# A nanobody against archaeal ribosomal protein L18e

A cysteine sat near the end of a helix, with nonpolar side chains on one side and a run of arginines on the other. It marked our site on the target, the archaeal 50S ribosomal protein L18e. Every structure we'll discuss was computed, and every effect came from a model's assessment of the interface, with nothing measured.

Here is the target: MEKMKHGPENIQTLKLVTKLNKKKGLWRRVSEILCASRRRRPEMNVGRLARVTKAGDIAVLPGKLLSGGEIGHAVTIGCMGASAAAKKKVEAAKGKVVALAVLFEKHADGKGVRLLK

And here is the starting nanobody: QVQLVESGGGLVQAGGSLRLSCVVSGSIPSPNILGWYRQAPGKQRELVAAIIGRDRLVYVDSVKGRFTISKDNAKKTVYLQMNSLKPEDTADYFCNLEIIGRNGRDVWGQGTQVTVSS

Modelled complex:
């Protein structure tokens, strides 16, 4: 009688969670957030990103970056997804939007990386 | 303290079906990833299917549409329904529990052999 209600998950997400779970500290916490319900993954508008970061910050958002608001300083942010408009706004401010996996590969020890929720 | 015991393997003709079961003993920490892996002789162990957290399903392409992973939380059992079996599905099948937030700790079962004859 009971049916699985949620659609399939990306195998790349599984691989990422497993890699992150082997770390301590920040990346382990990211793995916990990603493993939890997809509906609990954070979503953050660019405007809030601007309010909680400083120029030069490196940040991870274990969820989706949305395009609302504006940002006027450079941030490198790794996320699970970003709207095209959000990506353009961050890049216009001389920042970067990268896949979370890419950010992890560059900053595997988690030093200097801020966890956004 | 967590142990995994697989069952349901065996010999089956191509085109046939098998249902694997994996009973988990002990407390299962949350969040976790429950999965089925397989290993053919001379090959590395590879993912077949997994459940991330509560209900997010992952399948490798070679089994999509033929295999179904599911779980029964009350019985602490994970299933792999394997339909339309092919000789290339022949392997030792292992249940895995990855405990998230515990330093990458995995728990493995001992495996159950599936042999698909032509």
């Amino acid at each position: 009688m009971e049916k699985m209600k949620h659609g399939p998950e990306n195998i790349q997400t599984l691989k990422l969670v497993t890699k992150l779970n082997k770390k301590k500290g920040l990346w382990r916490r990211v793995s916990e957030i990603l493993c939890a319900s997809r509906r609990r993954r954070p979503e953050m508008n660019v405007g809030r990103l601007a309010r909680v970061t400083k120029a030069g910050d490196i940040a991870v958002l274990p969820g989706k970056l949305l395009s609302g608001g504006e940002i006027g300083h450079a941030v490198t942010i790794g996320c699970m997804g970003a709207s095209a408009a959000a990506k353009k706004k961050v890049e216009a401010a001389k920042g970067k939007v990268v896949a979370l996996a890419v950010l992890f590969e560059k900053h595997a020890d988690g030093k200097g990386v801020r966890l956004l929720k | 303290q967590v142990q995994l015991v697989e069952s349901g393997g065996g010999l089956v003709q191509a085109g046939g079906s098998l249902r694997l079961s994996c009973v988990v003993s002990g407390s299962i920490p949350s969040p976790n990833i429950l999965g089925w892996y397989r290993q053919a002789p001379g090959k590395q162990r590879e993912l077949v299917a997994a459940i991330i957290g509560r209900d997010r399903l992952v399948y490798v392409d070679s089994v999509k549409g033929r295999f179904t992973i599911s779980k029964d939380n009350a019985k602490k059992t994970v299933y792999l329904q394997m339909n339309s079996l092919k000789p290339e599905d022949t392997a030792d099948y292992f249940c895995n529990l990855e405990i998230i937030g515990r330093n990458g700790r995995d728990v493995w079962g001992q495996g159950t052999q599936v042999t698909v004859s032509s």

We'll number each chain sequentially, without an antibody numbering scheme. At the start, binder P31 in CDR1, I52 and R56 in CDR2, and I100 in CDR3 surrounded that cysteine, target C35. CDR2 also ran along the target's N-terminal stretch, while CDR3 hydrogen-bonded to target T18, N21 and R28.

## R102Q

According to the prediction, R102Q made the binder no better or worse at holding the target. This CDR3 arginine had only grazed target N21 and R28, and glutamine stayed just as peripheral, near R28 and E32. The starting design remained the running best.

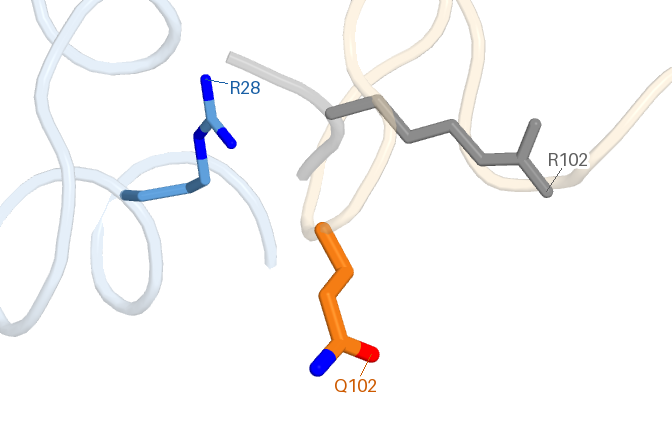
R102Q beside target R28, with the old side chain gray, the new one orange and the target's residues blue. Only one of the repeated predictions is pictured each time, with dashes for its possible hydrogen bonds; the discussion ignores those that don't recur across predictions.

## R56H+G104Y

Introducing R56H+G104Y lowered predicted binding. Binder R56 had formed a salt bridge with target E9 and hydrogen bonds to the backbone of L34, C35 and A36. The shorter histidine lay against target N10, T13 and R38 instead. In CDR3, tyrosine touched target N21 without glycine's backbone hydrogen bond, and the whole pose shifted. Either mutation could have been responsible, and neither was kept.

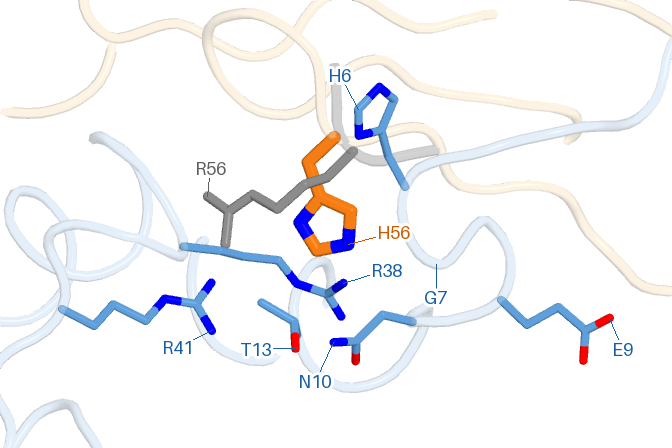
R56H among target E9, N10, T13, R38 and R41.

## V58P+G104Q

With V58P+G104Q swapped in, the nanobody ended up a far weaker predicted binder. In CDR2, V58 had rested against target E9, I11 and L14, while binder G104 had bonded to the backbone of target N21. The mutant could not be placed reliably, so we have no new contacts to read. Proline may have distorted its strand, but glutamine could also have contributed.

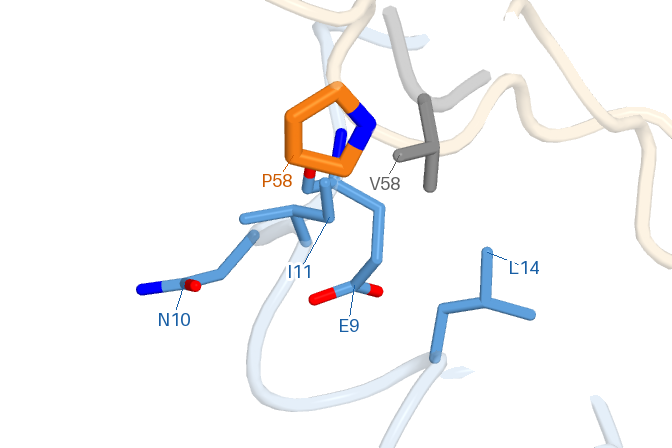
V58P laid onto the earlier design's pose, near target E9, N10, I11 and L14.

## I100L+N103Y

The prediction was that I100L+N103Y made the binder worse at holding the target. In CDR3, leucine kept isoleucine's contacts with target N21 and C35 but traded S31 and E32 for V17. Tyrosine gave up asparagine's hydrogen bond to target R28 and found no lasting partner. The backbone of binder G101 picked up R28, apparently without making good the losses.

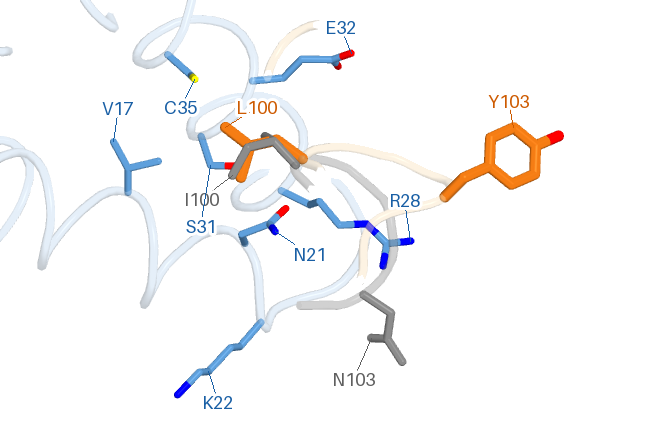
I100L+N103Y with target V17, N21, R28, S31, E32 and C35.

## E98R

Introducing E98R raised predicted binding. The CDR3 glutamate had hydrogen-bonded to target T18 and N21, and arginine kept only the T18 bond. Elsewhere, binder I33 reached target C35, binder I52 reached T13, and the binder's L57 backbone bonded to N10, while binder D55 let go of H6. The local contacts don't explain the gain, which may have come from this wider resettling. The mutant became the running best.

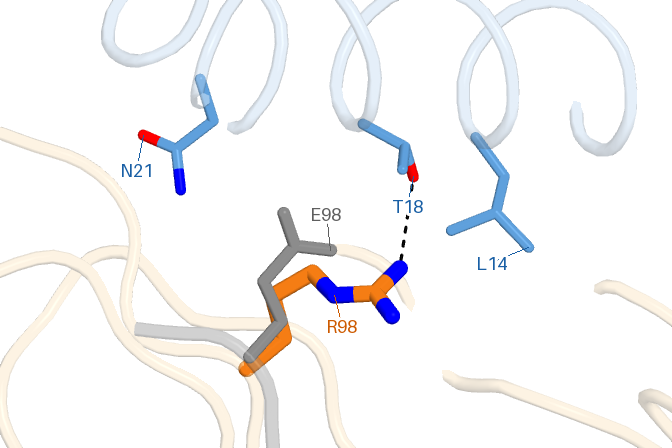
E98R beside target L14, T18 and N21.

## D55R+V58I+G101P

Swapping in D55R+V58I+G101P left a much weaker binder in the model. In CDR2, D55 had touched target M4 and bonded to the K5 backbone, whereas arginine held nothing consistently. Binder I58 met target N10, I11 and L14, just as valine had. In CDR3, P101 lost glycine's backbone hydrogen bond to target N21. Proline has no amide hydrogen to donate, which makes it a plausible culprit, though it was never tested alone.

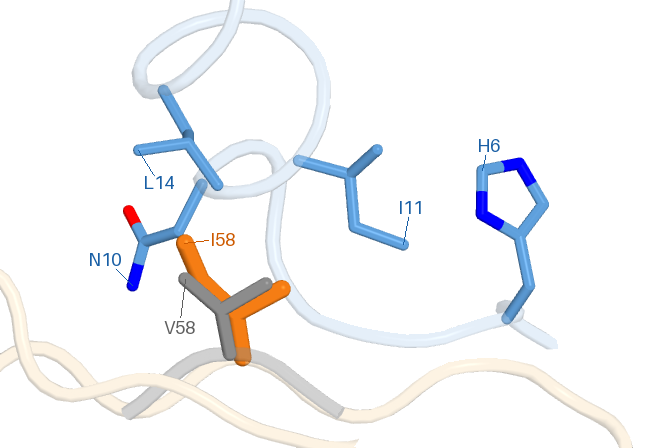
V58I with target H6, N10, I11 and L14.

## R54K+Y59L+I100D

As predicted by the model, R54K+Y59L+I100D left the binder far worse at holding the target, and no dependable pose emerged. Previously, R54 and Y59 in CDR2 had made a salt bridge with target E2 and a contact with H6, respectively. Binder I100 had lain across target V17, N21, S31, E32 and C35. Putting aspartate on that partly nonpolar patch, beside a glutamate, was probably costly, although the other mutations may have shared the blame.

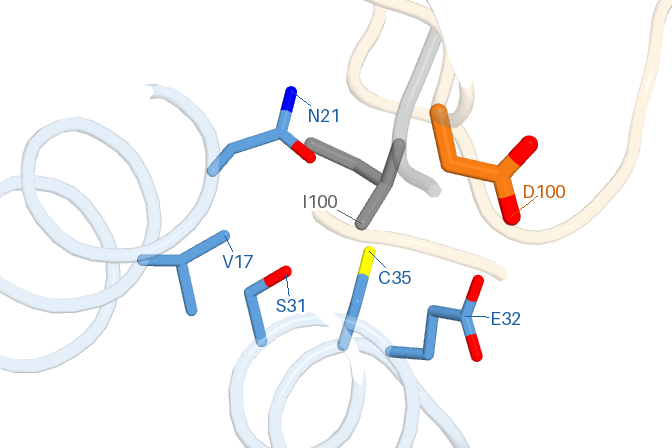
I100D laid onto the earlier design's pose, with target V17, N21, S31, E32 and C35.

## R56M+D106E

Introducing R56M+D106E raised computed binding. Binder R56 had hydrogen-bonded to the target backbone around C35, but with its positive charge close to target R41. Neutral, flexible methionine settled against target N10, C35, S37 and R38. Binder G53 and R54 now made backbone-to-backbone hydrogen bonds with target C35 and A36, and binder P31 reached A36, although CDR3 gave up bonds to target T18 and N21.

Neither residue at binder position 106 engaged the target steadily, so methionine was the likelier contributor, though that remains an inference. Both mutations joined the running best.

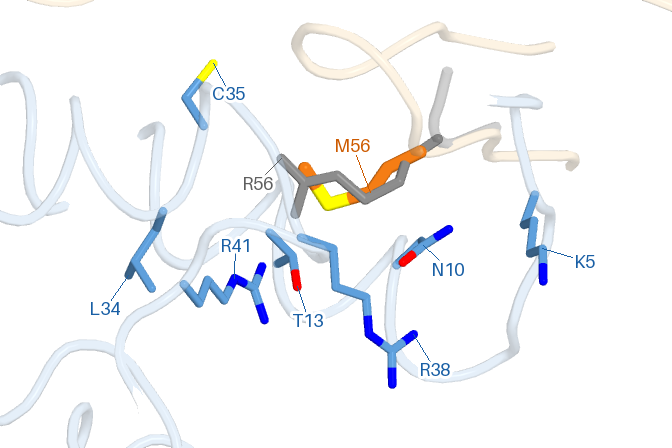
R56M among target N10, T13, L34, C35, R38 and R41.

## Y59F

With Y59F swapped in, the mutant was predicted to bind much like the running best. Both aromatic rings leaned on target H6 from CDR2, suggesting that the hydroxyl added little. Tyrosine stayed.

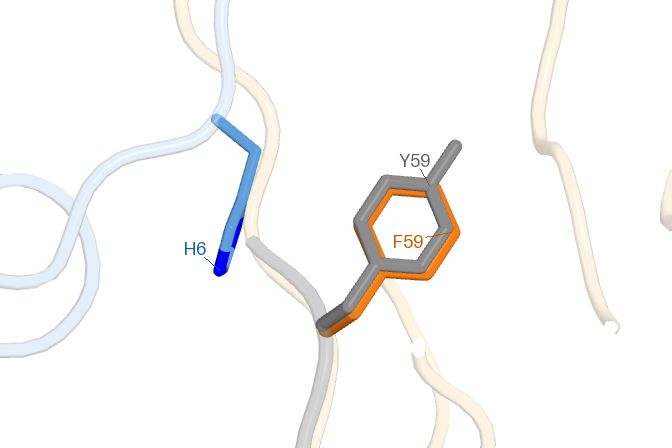
Y59F beside target H6.

## M56R+R98K+R105F

According to the prediction, M56R+R98K+R105F loosened the binder's hold on the target. Back at binder position 56, arginine recovered its old hydrogen bonds, along with its proximity to target R41. The backbone bonds from binder G53 and R54 to target C35 and A36 disappeared, supporting the idea that methionine had allowed them. In CDR3, K98 only skimmed target T18, where arginine had rested, and position 105 remained without a steady partner. None of this was carried forward.

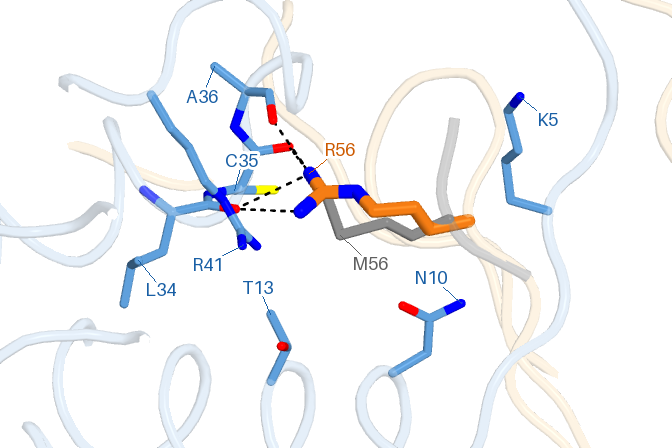
M56R with target N10, L34, C35, A36 and R41.

## R102K

Introducing R102K left predicted binding intact. The CDR3 arginine had by now come to lie against target R28, like charge beside like charge, while lysine just brushed R28 and E32. As with glutamine earlier, the choice of side chain seemed to matter little, and the running best kept arginine.

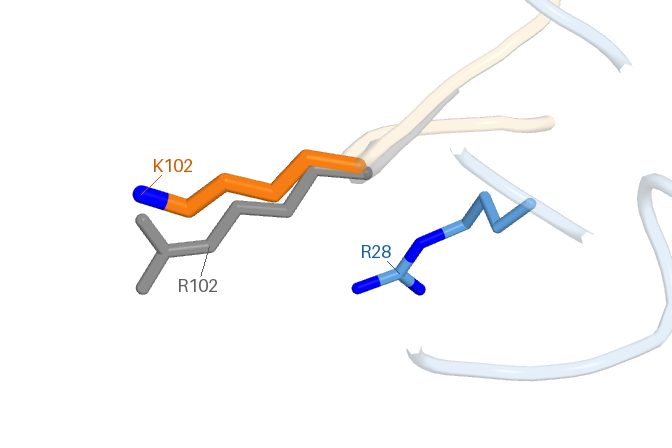
R102K beside target R28.

## M56F+Y59T

Swapping in M56F+Y59T produced a far weaker predicted binder. Phenylalanine kept methionine's contacts with target N10 and R38 but exchanged C35 and S37 for T13 and R41. Threonine lost the tyrosine's contact with target H6, and binder P31 came away from target E32 and A36. A rigid ring may have fitted position 56 poorly, but we can't separate that from removing the ring at 59.

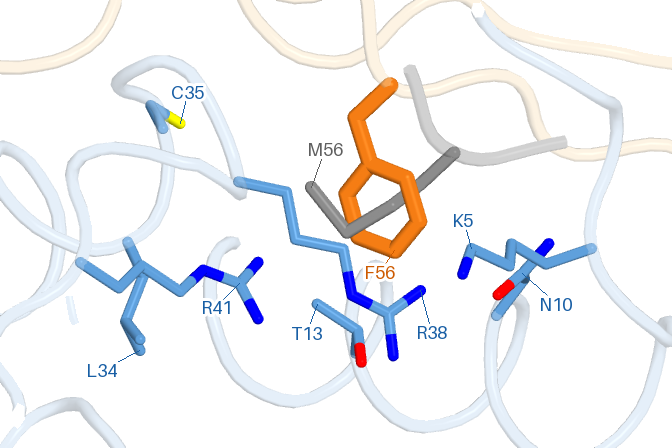
M56F among target N10, T13, C35, R38 and R41.

## I52Y+G53E

In the prediction, I52Y+G53E made the binder much worse at holding the target. Tyrosine still touched target L14 and C35, but left T13 and hydrogen-bonded to E9. Glutamate lost glycine's backbone bond to target C35 and gained no stable contact. Binder residues 56 to 58 also took up target E9, suggesting that the added bulk had forced CDR2 into a different fit.

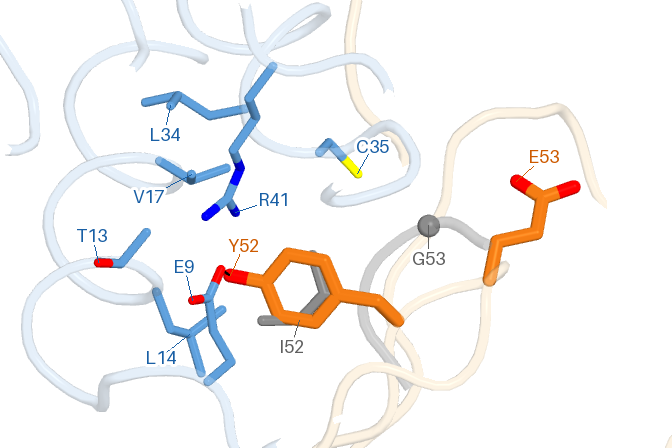
I52Y+G53E with target E9, T13, L14, V17 and C35.

## P31F

Introducing P31F sharply lowered predicted binding. Phenylalanine in CDR1 met the same target residues as proline: E32, C35 and A36. The losses appeared elsewhere, as binder I33 and G53 both parted from target C35, and binder I51 from M4. Here a single mutation was responsible, perhaps because the larger side chain propped the surfaces apart, or because proline had shaped the loop.

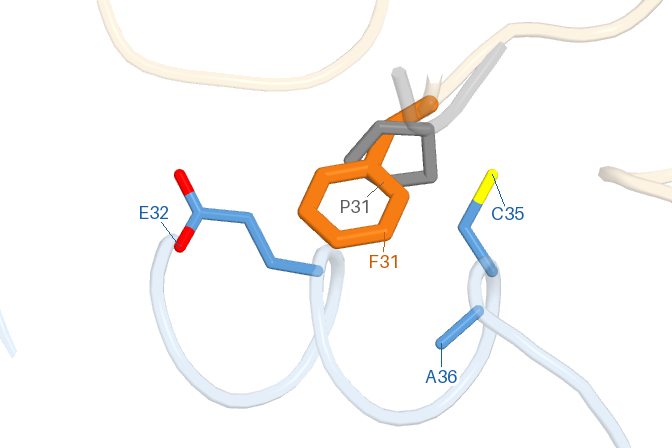
P31F against target E32, C35 and A36.

## I52M+I99V+G104S

With I52M+I99V+G104S swapped in, the nanobody ended up a stronger predicted binder. In CDR2, methionine kept isoleucine's contacts with target T13, L14 and C35 and extended to V17, as a longer, unbranched chain can. In CDR3, serine turned glycine's glancing contact with target N21 into a hydrogen bond, while position 99 stayed marginal. Binder V58 also regained target L14, and the binder's R102 backbone bonded to E32. Packing and hydrogen bonding may both have helped, and all three mutations entered the running best.

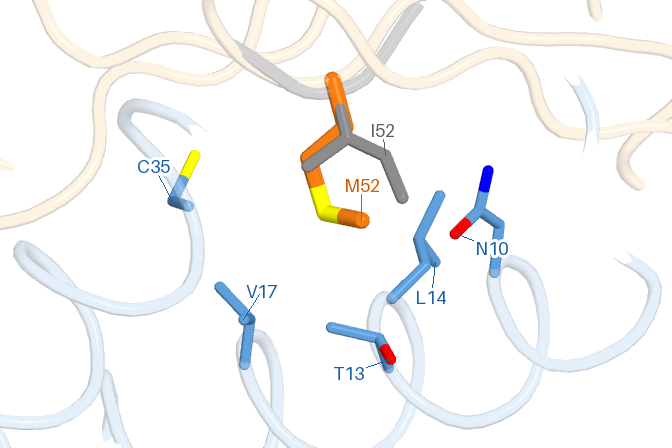
I52M with target N10, T13, L14, V17 and C35.

## P31M+I51V+Y59F

According to the prediction, P31M+I51V+Y59F weakened the binder's hold. Methionine kept proline's contacts with target E32, C35 and A36, yet binder I33 and G53 lost C35, echoing P31F. In CDR2, the shorter V51 no longer reached target M4, and F59 slipped off H6. Since Y59F alone had been neutral earlier, suspicion falls mainly on the other two.

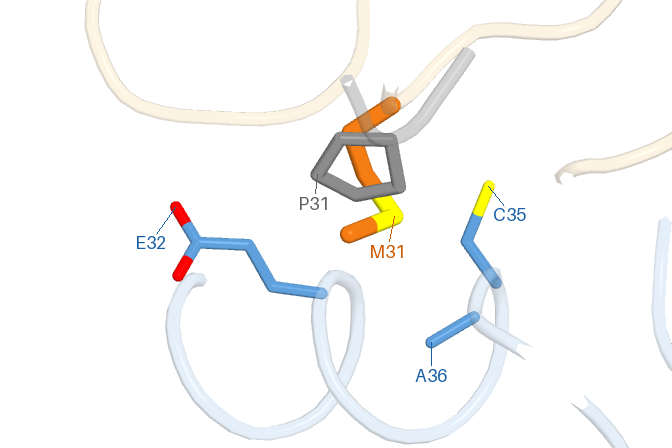
P31M against target E32, C35 and A36.

## A50Y+M52N+G53Y

Introducing A50Y+M52N+G53Y greatly lowered computed binding and left the pose uncertain. In CDR2, A50 had scarcely reached target L14, M52 had covered the patch around L14 and V17, and G53 had bonded to the C35 backbone. Large rings may have crowded the loop, and polar asparagine probably suited that patch poorly, but there were no trustworthy new contacts to confirm either idea.

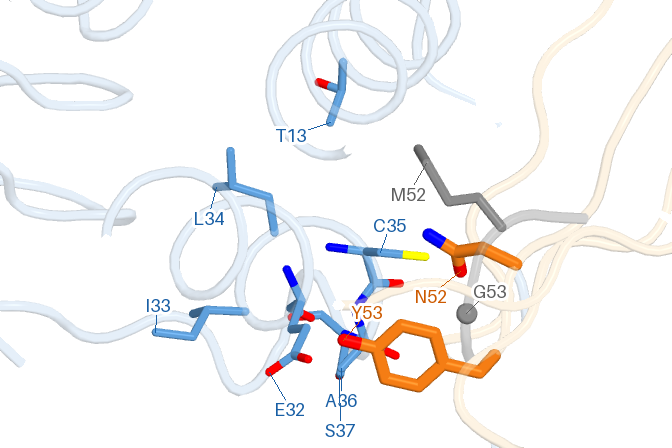
M52N+G53Y laid onto the earlier design's pose, near target T13, L34, C35, A36 and S37.

## I52M+R56M+E98R+I99V+G104S+D106E

The best design overall carried these six mutations. It was predicted to bind far better than the start, with a confidently modelled interface.

Here is its sequence: QVQLVESGGGLVQAGGSLRLSCVVSGSIPSPNILGWYRQAPGKQRELVAAIMGRDMLVYVDSVKGRFTISKDNAKKTVYLQMNSLKPEDTADYFCNLRVIGRNSREVWGQGTQVTVSS

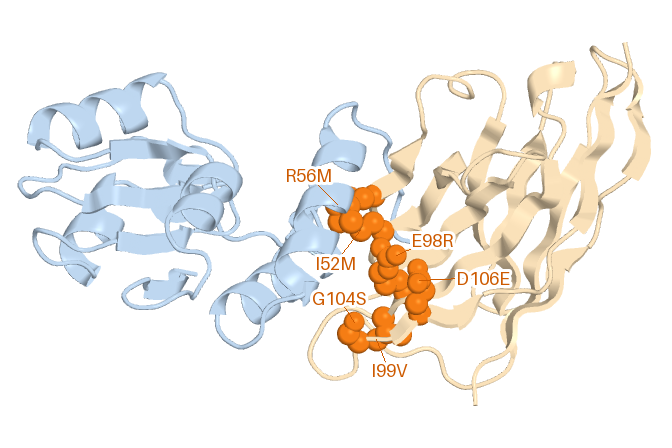
The whole final complex, with the target pale blue, the binder pale orange and the side chains that differ from the start as orange spheres.

So what did this target want? The predictions favored a close, mostly nonpolar fit around target C35, L14 and V17, supplied by binder P31, I33, M52, M56, V58 and I100. They preferred compact proline at 31, and the best design had flexible methionines at 52 and 56, with glycine at 53 where the CDR2 backbone paired with target C35 and A36.

Around that core, the predictions favored arginine over glutamate at binder position 98. They also favored designs with an aromatic ring at 59 against target H6, and with small residues at 101 and 104 hydrogen-bonding to target N21. Binder position 102 tolerated both alternatives tried.

The clearest thing to avoid was bulk at binder position 31. With less certainty, because these mutations came in combinations, the predictions also argued against large side chains at 53, rings at 52 or 56, a positive charge at 56 beside target R41, asparagine at 52, aspartate at 100, and proline at 58 or 101.